# Fitting a nanobody to the end of a helix

How does a binder grip a surface that mixes charged side chains, exposed backbone and nonpolar patches? Charges need counter-charges, backbone groups need well-aimed hydrogen bonds, and nonpolar atoms need a close fit. Our target, a TRASH domain-containing protein from Archaea, poses all three problems where a helix ends beside neighbouring strands.

Target sequence: MRSITISWLGWREVDSLRVPEKGCALCEATWGDYWEDVEGQRMFFCCDICAVEFKNMIREIKDQTGWNIIDEIKMTGDYRGRDCIALRNSEKYHFFIRFGSRGQIEAFMAKIG

Starting nanobody: EVQLVESGGGLVQAGGSLRLSCAASGFTVSLNAMGWYRQAPGKQRVVVASIQVNGNTKYSNSVKGRFTISRDNAKNTVYLQMNSLKPEDTAVYYCAKKKAYSVIGYSEKDFYWGQGTQVTVSS

This is the structural model for those sequences.
């Protein structure tokens, strides 16, 4: 099963003139040209809907956990649902998430790790 | 299925105290942000207190210093300790958990609610 890991740890320069080899941060698609700053890092998305989905996920993690910063998110799965682990320092937050057709969160379930 | 059952409301004199309980089932309280809301007669439901997974709490200005939200993870229960009660605290009190979330804003349909517990503070 494929996993996507997004890390905000460490400094990183990104060439926004080129589509990254891994593609969109959420779905890995290599088409499109949508770039947005998320948590202080320039990130590629295939379209505005994936960017909305990702930002909704970030907001929900923070709303649930009380974290002001997210260090890393590991996501496993696809549009039918993703099993995720968010990291902040030594703390982990496990959750399931699925998005609707407009990027809204359809399901969010905190899990025991 | 997610269920929230509030209890502990009643009639109390001004200056008194009550402790509300919210027994939760169908999810783990310690893994979710939880909140208490209240609705006075003829008014909108408004947030009173919230607690996040990391233990951070927030309070409305009208209850700061008087109310305390807490949880007992072993009992899967959220509490609201209400001290120094005033007549303006009279309301139906609701326990809440997020159900779904859209991009911008939210409505009451985005939460699971209990049936509420009446708190009446007499002068």
């Amino acid at each position: 099963m494929r996993s996507i890991t997004i890390s905000w740890l460490g400094w990183r320069e990104v060439d926004s003139l080129r589509v990254p080899e891994k593609g969109c941060a959420l779905c890995e698609a290599t088409w499109g040209d949508y770039w947005e700053d998320v948590e202080g890092q320039r990130m590629f998305f295939c379209c505005d809907i994936c960017a909305v989905e990702f930002k909704n996920m970030i907001r929900e993690i923070k709303d649930q956990t009380g974290w002001n910063i997210i260090d890393e998110i590991k996501m496993t799965g696809d549009y039918r649902g993703r099993d995720c682990i968010a990291l902040r320092n030594s703390e982990k937050y496990h959750f399931f998430i699925r998005f609707g057709s407009r990027g809204q969160i359809e399901a969010f379930m905190a899990k025991i790790g | 299925e997610v269920q929230l059952v509030e209890s502990g409301g009643g009639l109390v004199q001004a200056g008194g105290s009550l402790r509300l309980s919210c027994a939760a089932s169908g999810f783990t309280v310690s893994l979710n942000a939880m909140g208490w809301y209240r609705q006075a007669p003829g008014k909108q439901r408004v947030v009173v207190a919230s607690i996040q997974v990391n233990g951070n709490t927030k309070y409305s200005n009208s209850v700061k210093g008087r109310f305390t939200i807490s949880r007992d993870n072993a009992k899967n229960t959220v509490y609201l300790q209400m001290n120094s009660l005033k007549p303006e605290d009279t309301a139906v009190y609701y326990c809440a958990k997020k159900k779904a979330y859209s991009v911008i804003g939210y409505s009451e349909k985005d939460f699971y609610w209990g049936q509420g517990t009446q708190v009446t503070v007499s002068s």

All the structures here, like every gain, loss and tie, are computed rather than measured. Residues are numbered sequentially along each chain, not by an antibody scheme. Each trial modifies the parent, meaning the best design so far, and is compared with it.

## The strand edge and the helix

Q: What happens with methionine in place of Leu31, in the binder's CDR1 loop?

A: The variant scores below the parent. Leu31 rests against target Lys111 and Ile112, and its backbone hydrogen-bonds to target Tyr93. Flexible methionine may fit less snugly than branched leucine, but its placement is too uncertain to tell.

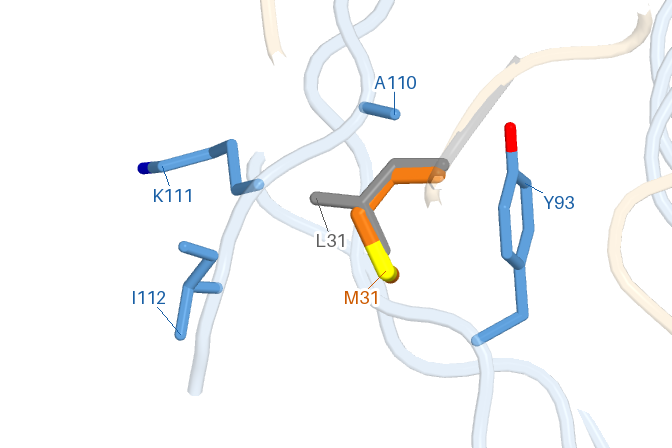
Methionine (orange) in place of Leu31 (gray), with target Tyr93, Ala110, Lys111 and Ile112 (blue). Throughout, dashed lines are the polar contacts of just the one model drawn; the text goes by what most predictions agree on, which may be fewer bonds.

Q: How about phenylalanine in place of Tyr101, in CDR3?

A: Predicted binding is weaker. Tyr101 lies against target Arg59 and Ile105 and hydrogen-bonds to the arginine. The variant has no reliable pose, but since only a hydroxyl is removed, that group probably helps here.

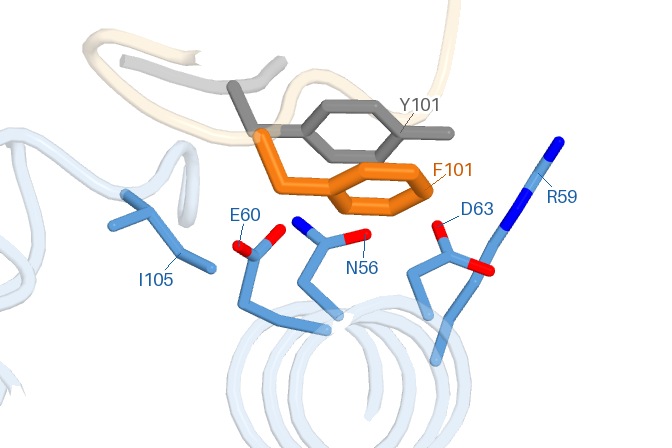
Phenylalanine in place of Tyr101, with target Arg59, Glu60, Asp63 and Ile105.

Q: What follows from arginine in place of Leu31 and phenylalanine in place of Asn32?

A: The calculation strongly disfavors the pair. In the parent, Leu31 supplies nonpolar contact while Asn32 only grazes target Gln64 and Ala110. Arginine could be repelled by target Lys111, though the new contacts are unresolved and either substitution may be responsible.

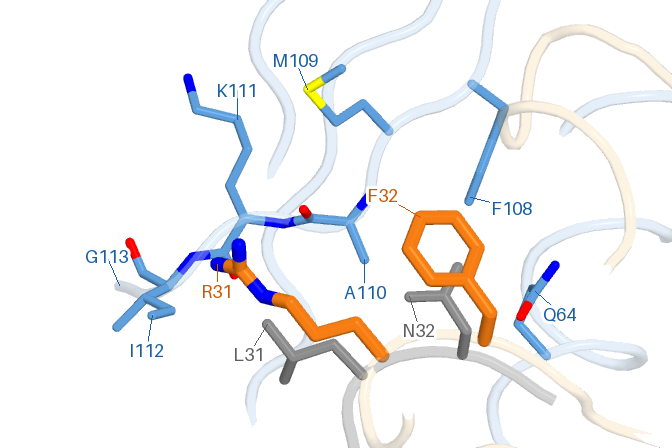
Arginine and phenylalanine in place of Leu31 and Asn32, overlaid on the parent's pose near target Gln64, Ala110 and Lys111.

Q: In CDR2, what is the effect of arginines in place of Asn54 and Asn56?

A: This variant scores far below the parent. Asn54 hydrogen-bonds to the backbone of target Thr65 and Gly66 at the helix end, and Asn56 brushes that glycine. No dependable arrangement emerges; long, charged side chains may suit this close approach poorly.

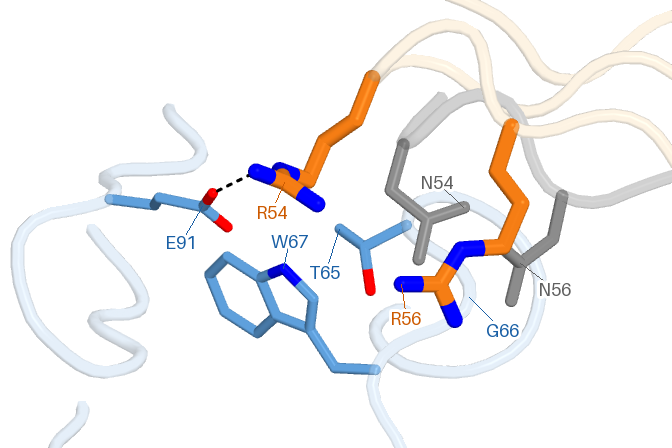
Arginines in place of Asn54 and Asn56, with target Thr65, Gly66, Trp67 and Glu91.

Q: How does histidine in place of Tyr101 fare?

A: It is disfavored by the calculation. Histidine can form hydrogen bonds, but its smaller ring may not reproduce tyrosine's contacts with target Arg59 and Ile105. Although its pose is uncertain, this result and phenylalanine's suggest that reach and polarity both matter.

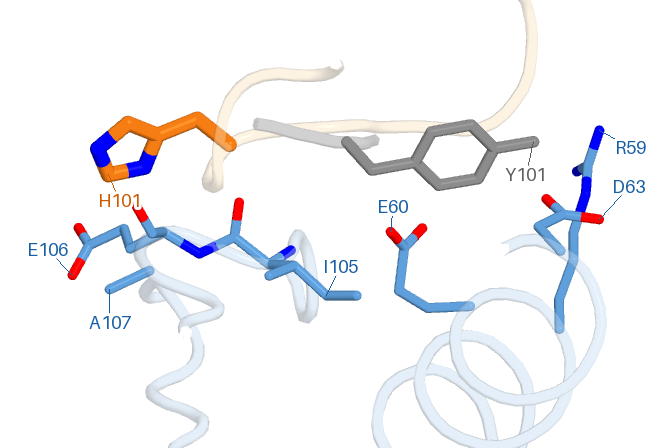
Histidine in place of Tyr101, overlaid on the parent's pose near target Arg59, Glu60 and Ile105.

Q: What about tyrosine in place of Asn54, with arginine in place of Gly105 in CDR3?

A: Predicted binding is much weaker. Tyrosine removes the amide that bonds to the target's backbone, whereas binder Gly105 has no lasting target contact to lose. Replacing glycine can still reshape a loop, so without a trustworthy pose both remain suspects.

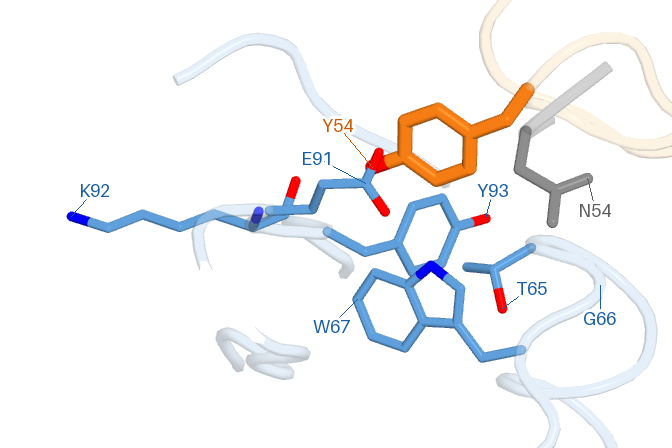
Tyrosine in place of Asn54, with target Thr65, Gly66, Trp67 and Tyr93.

Q: What if CDR3 carries arginine in place of Lys98 and phenylalanine in place of Tyr101?

A: The pair scores below the parent, which remains the starting design. Lys98 forms salt bridges with target Glu60 and Asp63; whether arginine keeps them is unresolved. Phenylalanine is already disfavored alone, so we cannot assign arginine a cost.

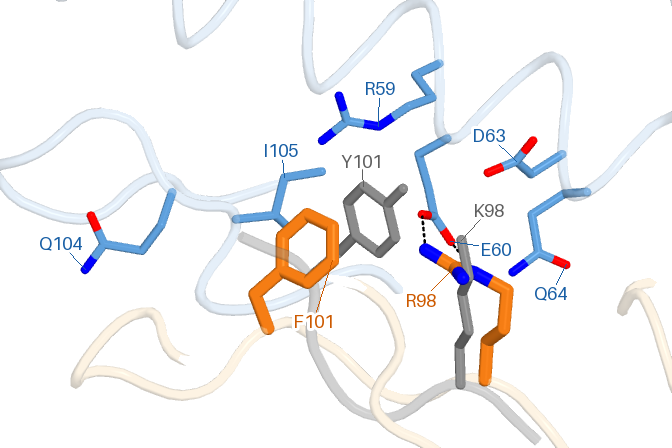
Arginine and phenylalanine in place of Lys98 and Tyr101, with target Arg59, Glu60, Asp63 and Ile105.

## Around target Asp63 and Gln64

Q: What does lysine in place of Ala33 do in CDR1?

A: It scores far above the parent and is carried forward. Ala33 touches target Gln64 and hydrogen-bonds to it through the binder backbone. Lysine keeps both interactions and also lies along target Asp63, forming a salt bridge. That added reach and charge plausibly outweigh the packing lost between binder Leu31 and target Lys111, and between binder Tyr101 and target Arg59.

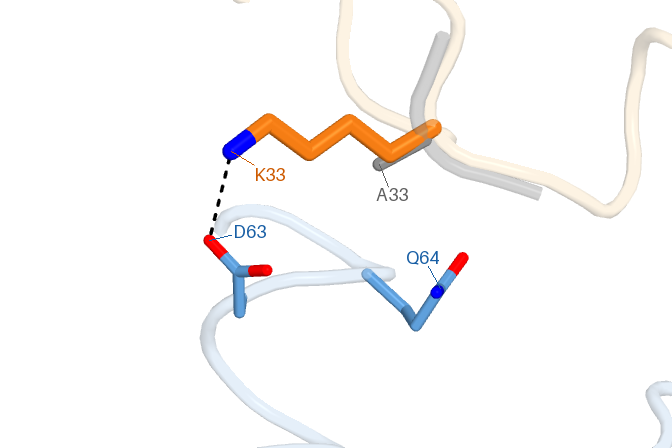
Lysine in place of Ala33, with target Asp63 and Gln64.

Q: And lysine in place of Gln52, in CDR2?

A: Predicted binding is weaker than for the new parent. Gln52 hydrogen-bonds to the backbone of target Asp63 and touches Gly66. Lysine contacts target Asp63, Thr65 and Gly66, and binder Leu31 regains target Lys111, but the hydrogen bond disappears and no salt bridge replaces it. Being near an acid is apparently not enough.

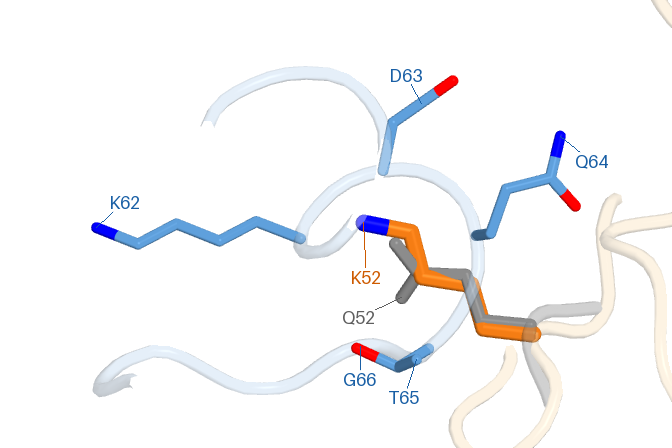
Lysine in place of Gln52, with target Asp63, Thr65 and Gly66.

Q: What comes of leucine in place of Asn32?

A: The calculation disfavors it. Where asparagine skims target Gln64 and Ala110, leucine settles against Ala110, and binder Tyr101 gains contact with target Glu106. These added contacts do not explain the decline.

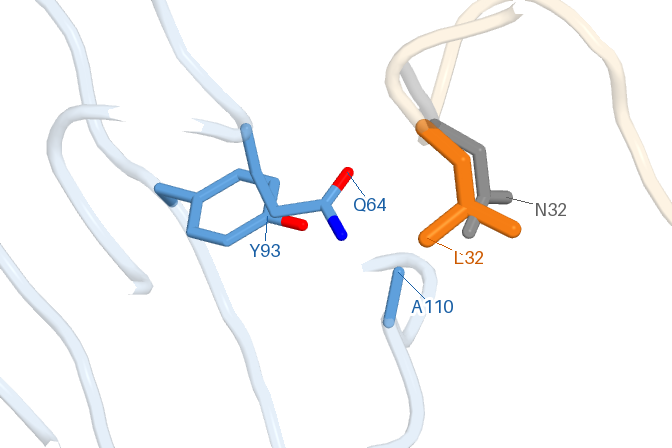
Leucine in place of Asn32, with target Gln64, Tyr93 and Ala110.

Q: What about glutamate in place of Asn32?

A: It scores far below the parent. Contact with target Gln64 and Ala110 stays marginal, while binder Leu31 loses its backbone hydrogen bond to target Tyr93. A charge without a partner may unsettle CDR1.

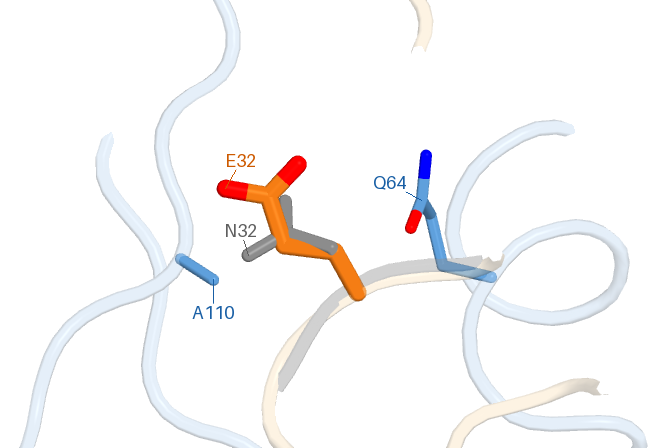
Glutamate in place of Asn32, with target Gln64 and Ala110.

Q: How does threonine in place of Lys33 compare?

A: Predicted binding is much weaker. The complex cannot be modelled with confidence, but threonine, like alanine, is short and uncharged, so losing the salt bridge to target Asp63 is a likely cause.

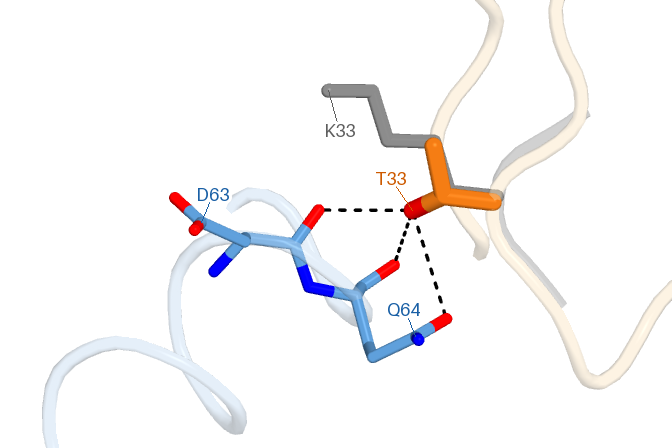
Threonine in place of Lys33, with target Asp63 and Gln64.

## CDR2 and the loop beyond the helix

Q: What happens with threonine in place of Gln52 and phenylalanine in place of Val53?

A: The calculation strongly disfavors the combination, and the binder shifts. Threonine touches target Thr65 but lacks glutamine's bond to Asp63. Phenylalanine spreads over target Thr65, Trp67, Lys92 and Tyr93, giving up valine's backbone pairing with Gln64.

Binder Asn54 and Leu31 also lose backbone bonds, to target Thr65 and Tyr93 respectively. New hydrogen bonds, including one from binder Asn54 to target Glu91, seem not to compensate.

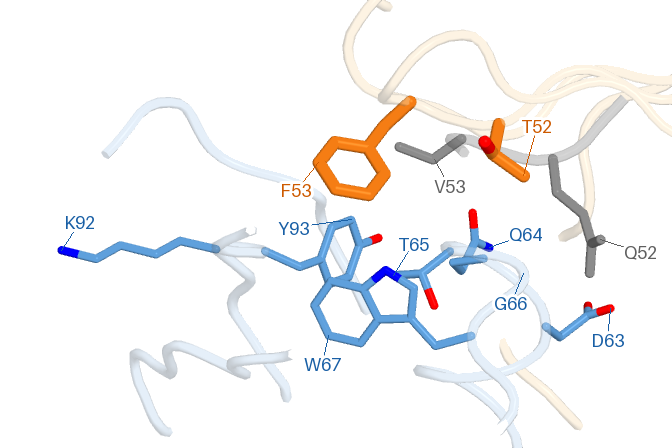
Threonine and phenylalanine in place of Gln52 and Val53, with target Gln64, Thr65, Trp67 and Tyr93.

Q: What does proline in place of Asn56 bring?

A: The variant scores far below the parent. Asn56 hardly meets target Gly66, so lost contact explains little. Proline may distort CDR2 by restricting its backbone, though there is no reliable pose to check.

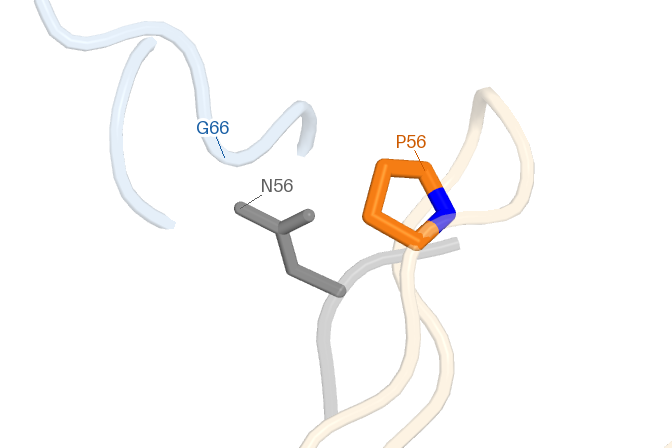
Proline in place of binder Asn56, with target Gly66.

## The strand around target Ala110 and the adjoining helix

Q: What follows from tyrosine in place of Asn32 and glycine in place of Ser102, in CDR3?

A: Predicted binding is stronger, and both substitutions join Lys33 in the parent. Tyr32 turns a glancing contact into packing against target Ala110 and a hydrogen bond to its backbone. Gly102 bonds through its own backbone to target Glu60, where serine has no steady partner.

Binder Leu31 meanwhile trades target Ile112 for Ala110 and Lys111, and binder Asn56 bonds to the backbone of target Gly66. Tyrosine's polar tip and glycine's flexibility could each help; this trial cannot separate them.

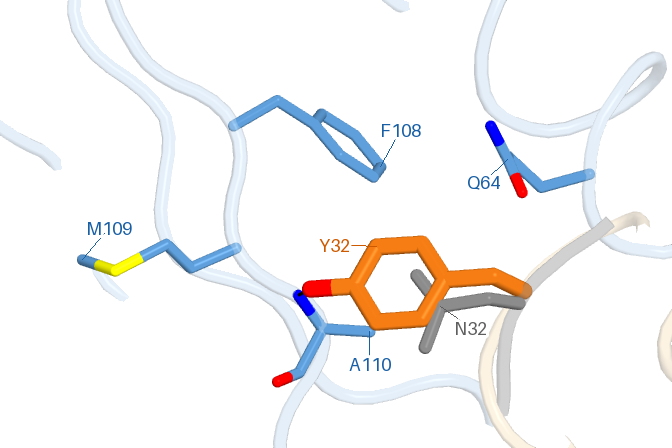
Tyrosine in place of Asn32, with target Gln64, Phe108, Met109 and Ala110.

Q: How do leucines in place of Tyr32 and Val53 fare?

A: They score far below the parent. Leu32 loses tyrosine's hold on target Ala110 and merely brushes Gln64. Leu53 keeps the backbone bond to target Gln64 but no longer packs against it, and binder Asn56 loses its bond to target Gly66. Either substitution could account for the drop.

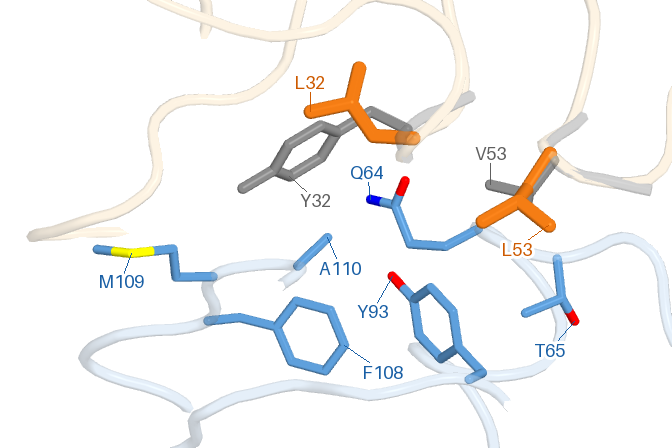
Leucines in place of Tyr32 and Val53, with target Gln64, Thr65, Tyr93 and Ala110.

Q: What is the effect of proline in place of Ala100, in CDR3?

A: It scores about level with the parent and is not carried forward. Alanine makes no persistent contact, whereas proline nestles against target Ile105 and Phe108. Binder Tyr101, however, gives up those same residues while gaining interactions with target Arg59 and Glu60. The gains and losses may simply cancel.

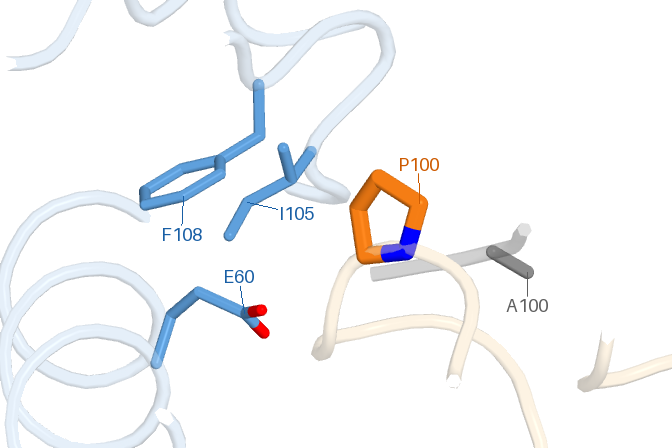
Proline in place of Ala100, with target Glu60, Ile105 and Phe108.

Q: And proline in place of Leu31?

A: Predicted binding is much weaker. Leu31 covers target Ala110 and Lys111 and makes its backbone bond to target Tyr93. Proline is shorter, stiffer and lacks a backbone NH, so it could disturb both roles, although its placement is uncertain.

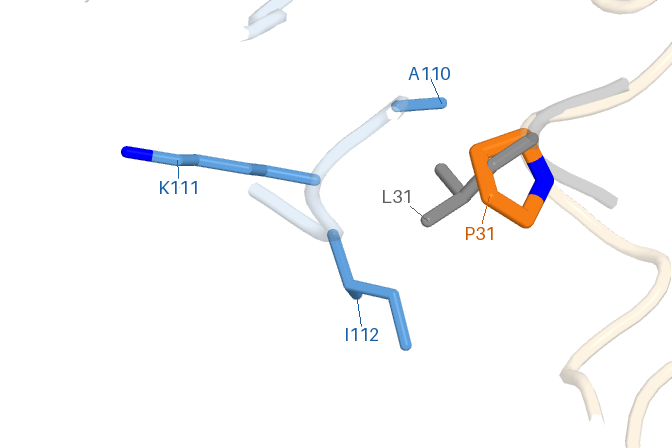
Proline in place of Leu31, with target Ala110, Lys111 and Ile112.

Q: What about arginine in place of Lys33 and histidine in place of Asn54?

A: The pair is strongly disfavored by the calculation. It alters both the salt-bridge partner of target Asp63 and the amide facing target Thr65 and Gly66. Arginine preserves charge and histidine polarity, so shape may be the difficulty, but no dependable pose shows where.

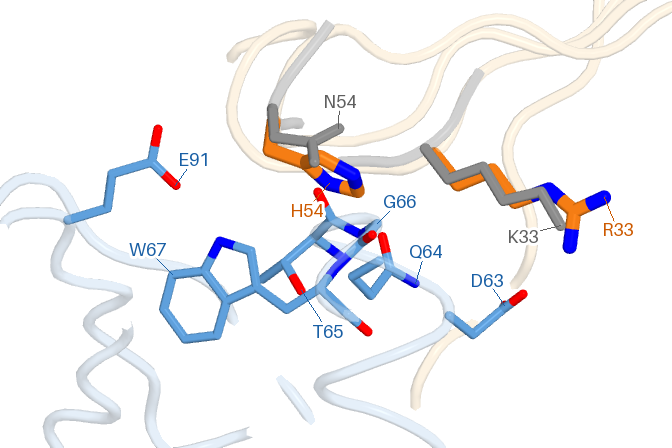
Arginine and histidine in place of Lys33 and Asn54, overlaid on the parent's pose near target Asp63, Gln64, Thr65 and Gly66.

## The whole interface

The best design carries lysine in place of Ala33, tyrosine in place of Asn32 and glycine in place of Ser102. It scores far above the start, and its interface is predicted with confidence.

Final sequence: EVQLVESGGGLVQAGGSLRLSCAASGFTVSLYKMGWYRQAPGKQRVVVASIQVNGNTKYSNSVKGRFTISRDNAKNTVYLQMNSLKPEDTAVYYCAKKKAYGVIGYSEKDFYWGQGTQVTVSS

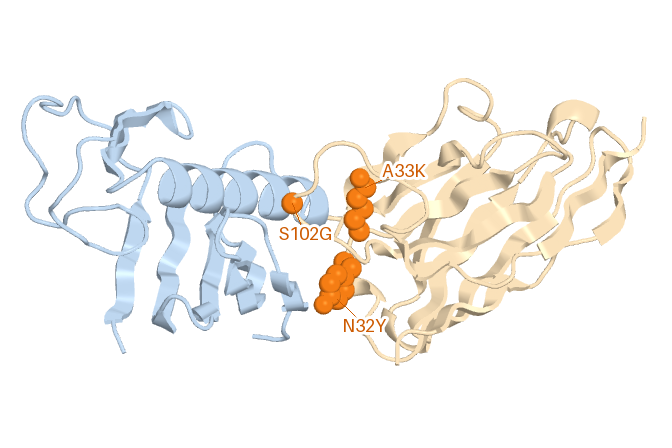
The final complex, with the target pale blue, the binder pale orange and the side chains that differ from the start as orange spheres.

What, then, does this target want? At the helix, the predictions favor lysines that reach its acids: binder Lys33 meets target Asp63, and binder Lys98 meets target Glu60 and Asp63. At the helix end, they favor keeping binder Gln52, Val53, Asn54 and Asn56, neutral amides around a compact nonpolar residue, all bonded to the target's backbone.

Near target Ala110, the preferred design has leucine at binder position 31 and tyrosine at 32, the latter tested together with glycine at 102. Binder Tyr101 covers target Glu60, Ile105 and Phe108, although its advantage over other rings is tested only in the starting design.

The predictions disfavor proline at binder positions 31 and 56, leucine or glutamate at 32, short side chains at 33, lysine at 52, and the combinations that enlarge 53 or 54. Across this site, they tend to favor a well-placed polar partner over extra contact alone.